Where the Side Chains Meet: A Nanobody on a LuxR-Family Regulator

The most distinctive residue of this site is a tryptophan on one of the target's helices, a broad aromatic surface with a negatively charged glutamate close by in the sequence. A binder here has to cover the greasy ring and also satisfy the polar groups around it. The target is a LuxR-family transcriptional regulator from Spirosoma, and the binder is a nanobody, a single antibody domain. Every structure and every outcome below was computed from modelled complexes, not measured, so whether any of these designs really binds is unknown.

Target sequence: MMQLPARLPVDGQYMTPRESEIVWLYAQGLSATQIAERLNVSSKTINRHCENIRARFGLRGYHALLQFALKIRPELEKWVNSPIKMGKLAY
Starting nanobody sequence: QVQLQESGGGLVQPGGSLRLSCAASGFTSIIYNMRWYRQAPGEEREFVAFIKILDGSTNYADSVKGRFTISRDNGKNTLYLQMNSLKPEDTAVYFCVARTFAEGDSWGQGTQVTVSS

Residues are numbered sequentially along each chain, not by an antibody scheme. The tryptophan is the target's W24, and the glutamate is E21. A second helical stretch supplies W79, V80 and N81, and a loop follows with S82, P83, I84 and M86. In the starting model, the nanobody's F101, in CDR3, sat among S20, E21, W24, W79 and V80. Its Y32, in CDR1, lay against E21, W24 and V80. Nearby, the side chains of N33 and R35 hydrogen bonded to the target's backbone at V80 and S82. R99, in CDR3, did the same at W79, V80 and S82, while D105 rested on I84.

Trial 1 combined the mutations Y32R and R99V, and the pair ranked worse than the starting design. Y32 had been in contact with E21, W24 and V80, and R99 had combined several hydrogen bonds with contact to V80. The model could not place the mutated side chains reliably, so their new contacts cannot be read. One likely factor is that valine cannot form the side-chain hydrogen bonds that arginine made. The starting design remained the best design so far.

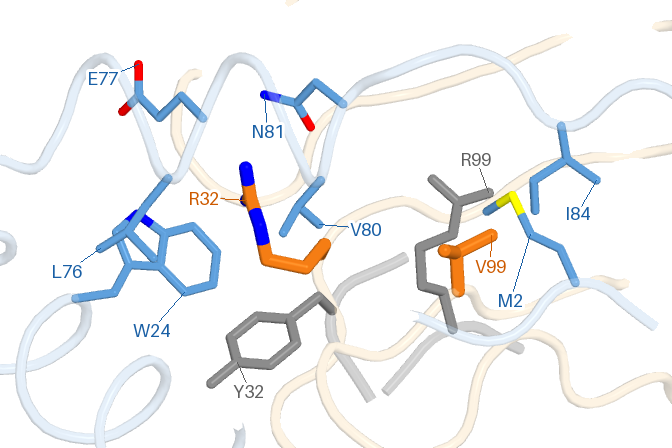
Y32R and R99V near the target's W24, V80, N81 and I84, with the old side chains in gray, the new ones in orange and the target's residues in blue. Throughout, dashed lines are the polar contacts of just the one model drawn; a bond that most other predictions lack is treated as absent in the text.

Trial 2 mutated CDR3 twice, R99F/D105N, and was favored by the calculation over the starting design. F99 gave up all of the arginine's hydrogen bonds but kept its contact with V80, and N105 stayed against I84. Elsewhere, N33 gained a hydrogen bond to N81 and Y37 gained one to the backbone of I84, while T28, S29 and I30 lost theirs to R18 and E21. A neutral aromatic ring may simply suit V80 better than a charged chain, though the two mutations were not separated. Both were carried forward in the new best design so far.

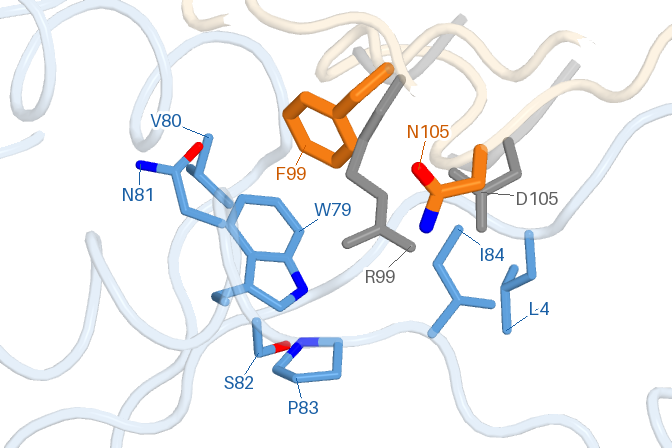
R99F and D105N near the target's W79, V80, S82 and I84.

Trial 3 tested F101W/A102H, which ranked worse than the best design so far. W101 kept every contact of the phenylalanine and added L8 and L76, while H102 reached P17 and R18, where A102 had only brushed P5. The whole pose shifted, however, and N33 lost its hydrogen bond to N81. The larger tryptophan may have forced that shift, so more contacts did not mean a better prediction. Neither mutation was kept.

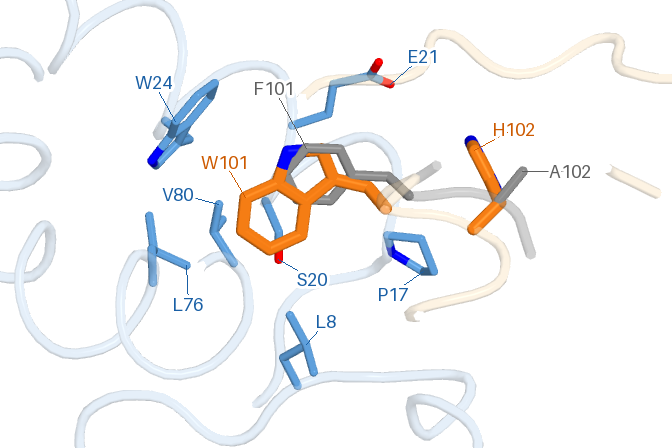
F101W and A102H near the target's P17, E21, W24, L76 and V80.

Trial 4 paired Y32W with F101Y, and the combination was predicted to be strongly deleterious. In the best design so far, Y32 hydrogen bonded to E21 and lay against W24 and L25, while F101 filled the space between W24 and W79. Neither replacement could be placed with confidence. Tryptophan lacks tyrosine's hydroxyl, and tyrosine brings a polar group to a largely greasy spot; either could have hurt. The best design so far was unchanged.

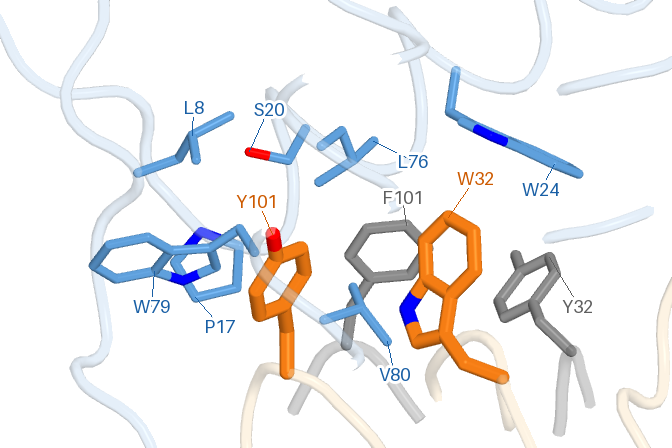
Y32W and F101Y near the target's S20, W24, W79 and V80.

Trial 5 introduced A102L and N105Y together, and the calculation rated them neutral, about level with the best design so far. L102 made only light contact with P17. Y105 stayed against I84 and added a side-chain hydrogen bond to the backbone of W79. Against that, N33 lost its hydrogen bond to N81 and F101 its contact with W79, though F101 gained L4. The new polar contact was probably offset by those losses. The mutations were not carried forward.

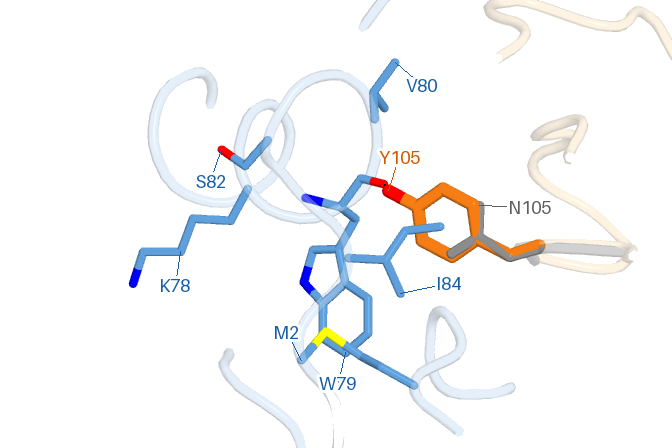
N105Y near the target's W79, V80, S82 and I84.

Trial 6 joined I30M in CDR1 to N105H in CDR3, and the result ranked far worse than the best design so far. M30 exchanged contact with L39 for contact with L25, kept R38, and gained a backbone hydrogen bond to E21. H105 touched M1 as well as I84. The pose shifted, though, and Y32 lost both E21 and W24, moving to V80 instead. Losing tyrosine's pairing with the glutamate and the tryptophan is a plausible reason for the drop. I30 and N105 stayed in place.

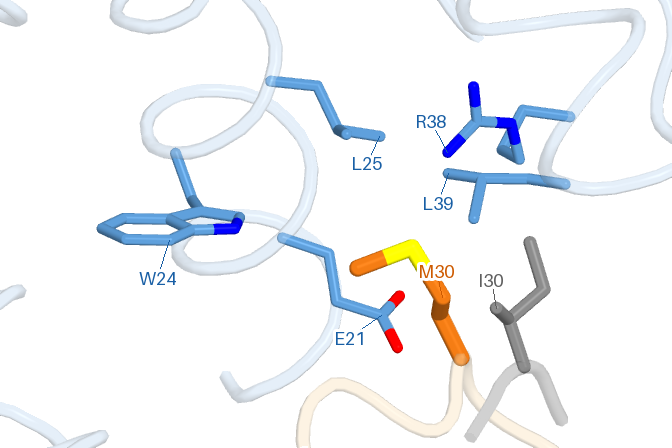
I30M near the target's E21, L25, R38 and L39.

Trial 7 made the mutations N33E and F99R, the second restoring the starting arginine, and ranked worse than the best design so far. N33 had hydrogen bonded to N81 and to the backbone of V80, but E33 held no steady contact. R99 hydrogen bonded to the backbone of S82 and touched I84, no longer V80. T28, S29 and I30 recovered their early hydrogen bonds, while Y32 lost E21. A charged glutamate may be a poor stand-in for asparagine's neutral amide. Neither mutation was kept.

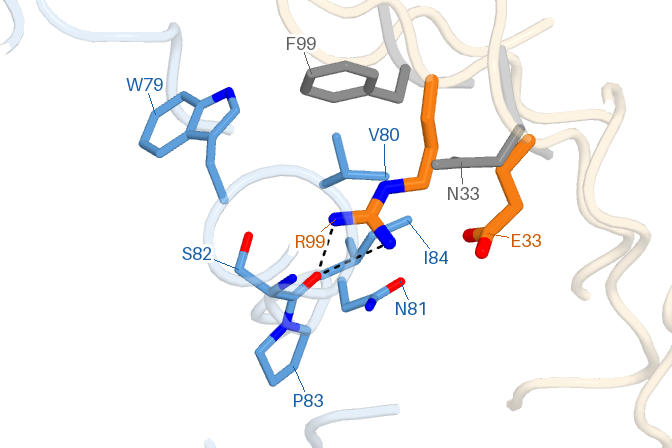
N33E and F99R near the target's V80, N81, S82 and I84.

Trial 8 tried N33Q/N105A, and this pair was strongly disfavored by the calculation. Glutamine carries the same amide as asparagine on a longer chain, and alanine leaves little side chain to cover I84. The model gave no dependable placement for either, so it does not show which contacts survived. The extra length at position 33 may have been a poor fit, but the trial did not isolate it from the loss at position 105. The best design so far stood.

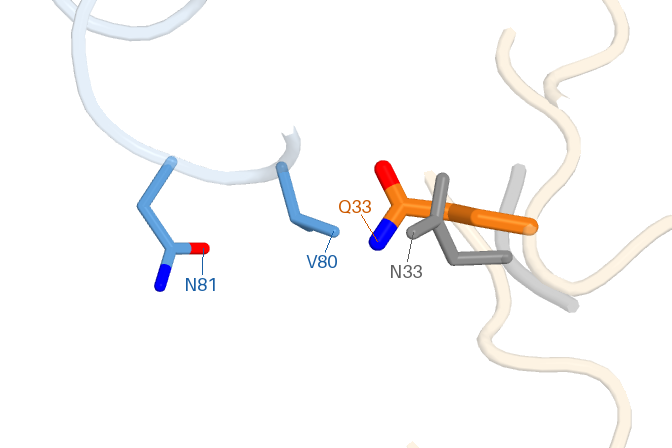
N33Q near the target's V80 and N81.

Trial 9 moved to CDR2 with F50L and L54F, and it ranked better than the best design so far. L50 kept only a light touch on N81, where F50 had made fuller contact. F54 pressed against W24, Q28, L30 and R38, most of which L54 had only grazed. The larger aromatic ring probably covered more of the helix, although F50L was not tested alone. Both mutations were carried forward, alongside F99 and N105.

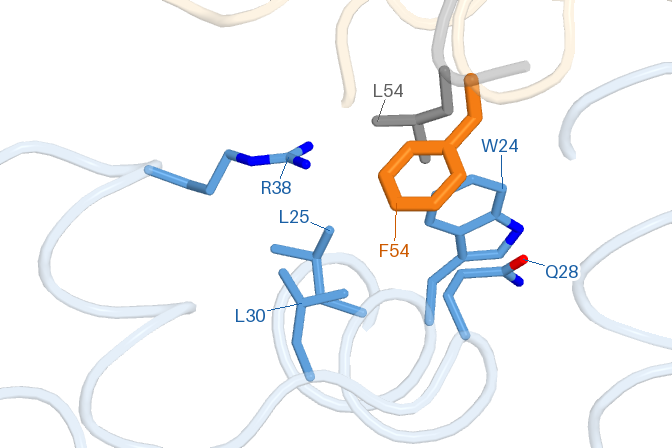
L54F near the target's W24, Q28, L30 and R38.

Trial 10 brought the arginine back once more, with F99R/G104L, and was predicted to be far worse than the best design so far. R99 recovered hydrogen bonds to S82 and to the backbone of V80, and it still touched V80. L104 reached Q3, where G104 had lightly met P5. In return, Y32 lost its hydrogen bond to E21 and Y37 lost its own to the backbone of I84. Replacing glycine with bulky leucine may have disturbed the loop, but the contacts do not settle the matter. Both mutations were dropped.

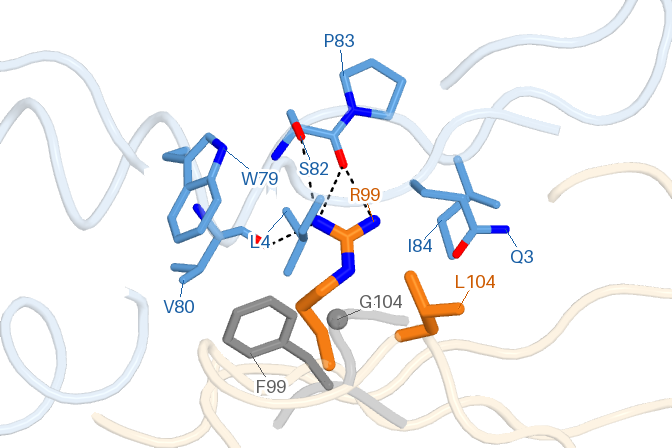
F99R and G104L near the target's Q3, V80, S82 and I84.

Trial 11 changed two CDR1 residues, Y32L/R35K, and the calculation disfavored them relative to the best design so far. L32 still covered W24 and picked up V80, but it could not hydrogen bond to E21. K35 kept its contact with I84 yet lost all of R35's hydrogen bonds to the backbone of V80, N81 and S82. S29 and I30 gained hydrogen bonds to E21. Those apparently did not make up for the polar contacts lost at 32 and 35. Y32 and R35 were retained.

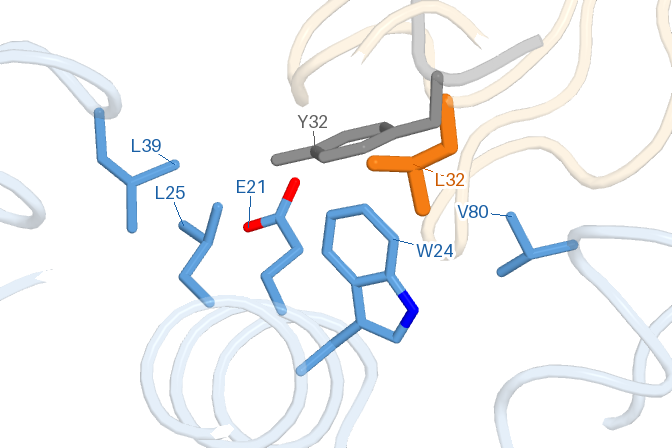
Y32L near the target's E21, W24 and V80.

Trial 12 combined F54G with A102I, and the pair was predicted to be beneficial, ranking above the best design so far. G54 gave up every contact the phenylalanine had made. I102 settled against P17 and R18, where A102 had barely reached, and K52 formed a salt bridge with E77. Isoleucine's greasy bulk probably suits P17, but the trial cannot divide the gain between the two mutations. It does suggest that an aromatic ring at 54 was dispensable. G54 and I102 joined the best design so far.

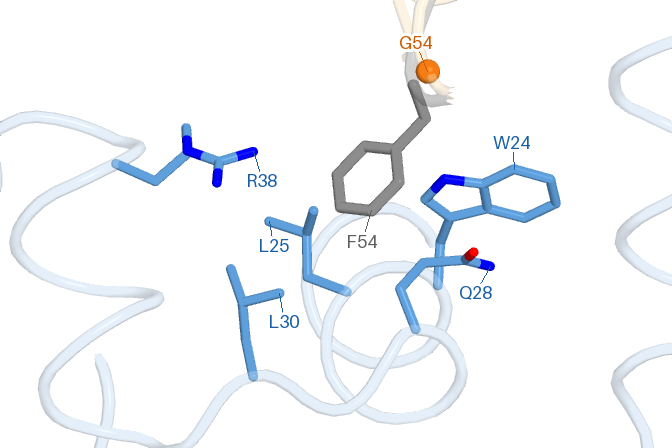
F54G near the target's W24, Q28, L30 and R38.

Trial 13 set Y32R beside N105H, and the two together ranked far worse than the best design so far. Y32 had again been hydrogen bonded to E21 and resting on W24, with N105 against I84. The new side chains had no trustworthy placement. Arginine's positive charge might in principle attract E21, but it has no aromatic ring to set against W24, which may be why the change failed to help. Tyrosine and asparagine stayed.

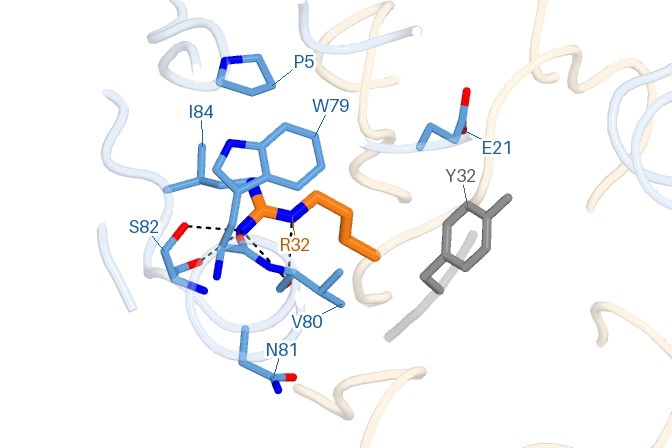
Y32R near the target's E21, V80, N81 and I84.

Trial 14 revisited position 101 with F101W, now joined by E103I, and was predicted to be strongly deleterious. F101 had been in contact with S20, E21, W24, W79 and V80, while E103 only skimmed P5. The model did not settle on a position for either new residue. Tryptophan's greater size may again have been hard to accommodate, though E103I could have contributed. The best design so far did not change.

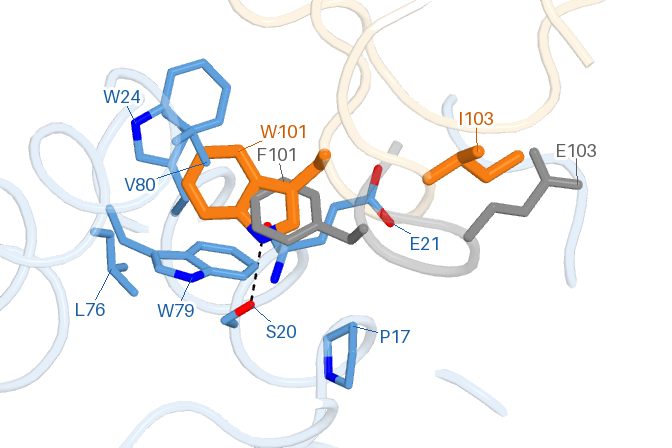
F101W and E103I near the target's P17, E21, W24, W79 and V80.

Trial 15 tested R35G/F101Y, and the calculation strongly disfavored it. Glycine has no side chain with which to replace R35's hydrogen bonds to the backbone of V80 and S82 or its contact with I84. Y101 differs from phenylalanine only by a hydroxyl. Neither position could be modelled with confidence. The lost arginine is a sufficient explanation, so the tyrosine's own effect stays open. Both original residues were kept.

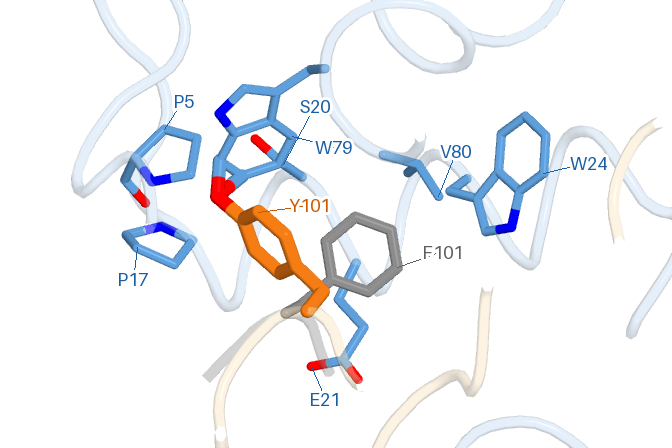
F101Y near the target's S20, E21, W24, W79 and V80.

Trial 16 placed R35N with F101H, and this combination also ranked far worse than the best design so far. Asparagine is polar but much shorter than arginine, and histidine is a smaller, more polar ring than phenylalanine. The model found no reliable arrangement for them. Shortening the side chain at 35 probably cost its reach to the target's backbone, but the two effects cannot be told apart. Neither mutation was carried forward.

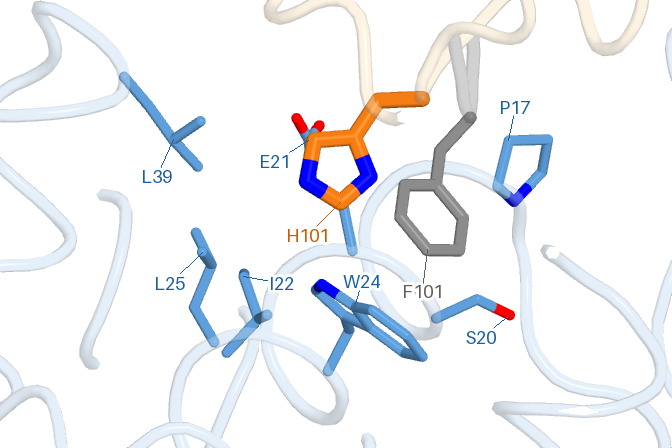
F101H, laid onto the earlier design's pose, near the target's S20, E21, W24 and L25.

The overall best was therefore the design from trial 12, which differs from the start by F50L, L54G, R99F, A102I and D105N. It ranked far better than the starting design, and its modelled interface carries moderate confidence.

Final nanobody sequence: QVQLQESGGGLVQPGGSLRLSCAASGFTSIIYNMRWYRQAPGEEREFVALIKIGDGSTNYADSVKGRFTISRDNGKNTLYLQMNSLKPEDTAVYFCVAFTFIEGNSWGQGTQVTVSS

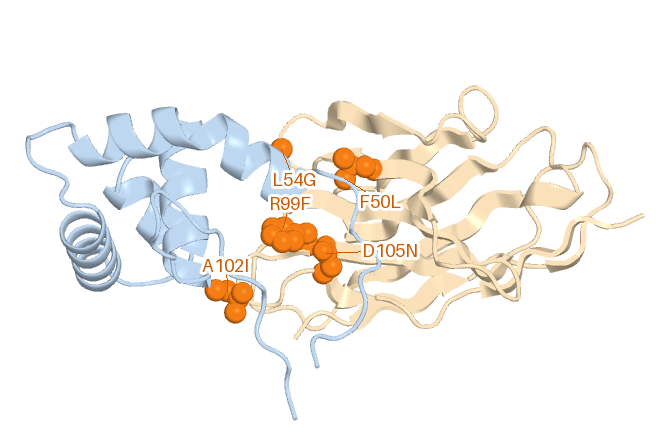
The whole final complex, with the target in pale blue, the binder in pale orange and the side chains that differ from the start as orange spheres.

Taken together, the predictions favor a binder that meets W24 and W79 with aromatic side chains and the neighboring backbone with well-placed polar ones. At position 101 they favor phenylalanine; tryptophan, tyrosine and histidine all fell behind, though always in company with another mutation. At 32 they favor tyrosine, which offers a ring to W24 and a hydrogen bond to E21; arginine, tryptophan and leucine did not replace it in the pairs tried.

Positions 33 and 35 call for side chains that hydrogen bond to the backbone around V80 and S82. Asparagine held the first against glutamate and glutamine, and arginine held the second against lysine, glycine and asparagine. At 99, facing V80, phenylalanine was in every improved design, and both returns to arginine lost ground despite new hydrogen bonds. At 102, isoleucine against P17 and R18 appeared in the best design, while leucine was neutral and histidine fell short, each with a partner. At 105, beside I84, asparagine was kept, tyrosine looked tolerable, and histidine and alanine appeared only in losing pairs.

Position 54 seems flexible, since both phenylalanine and then glycine appeared in improved designs, and K52 is worth keeping for its modelled salt bridge with E77. What the predictions advise against is trading away the Y32, N33 or R35 contacts for extra bulk or charge, and judging a mutation by how many new contacts it makes.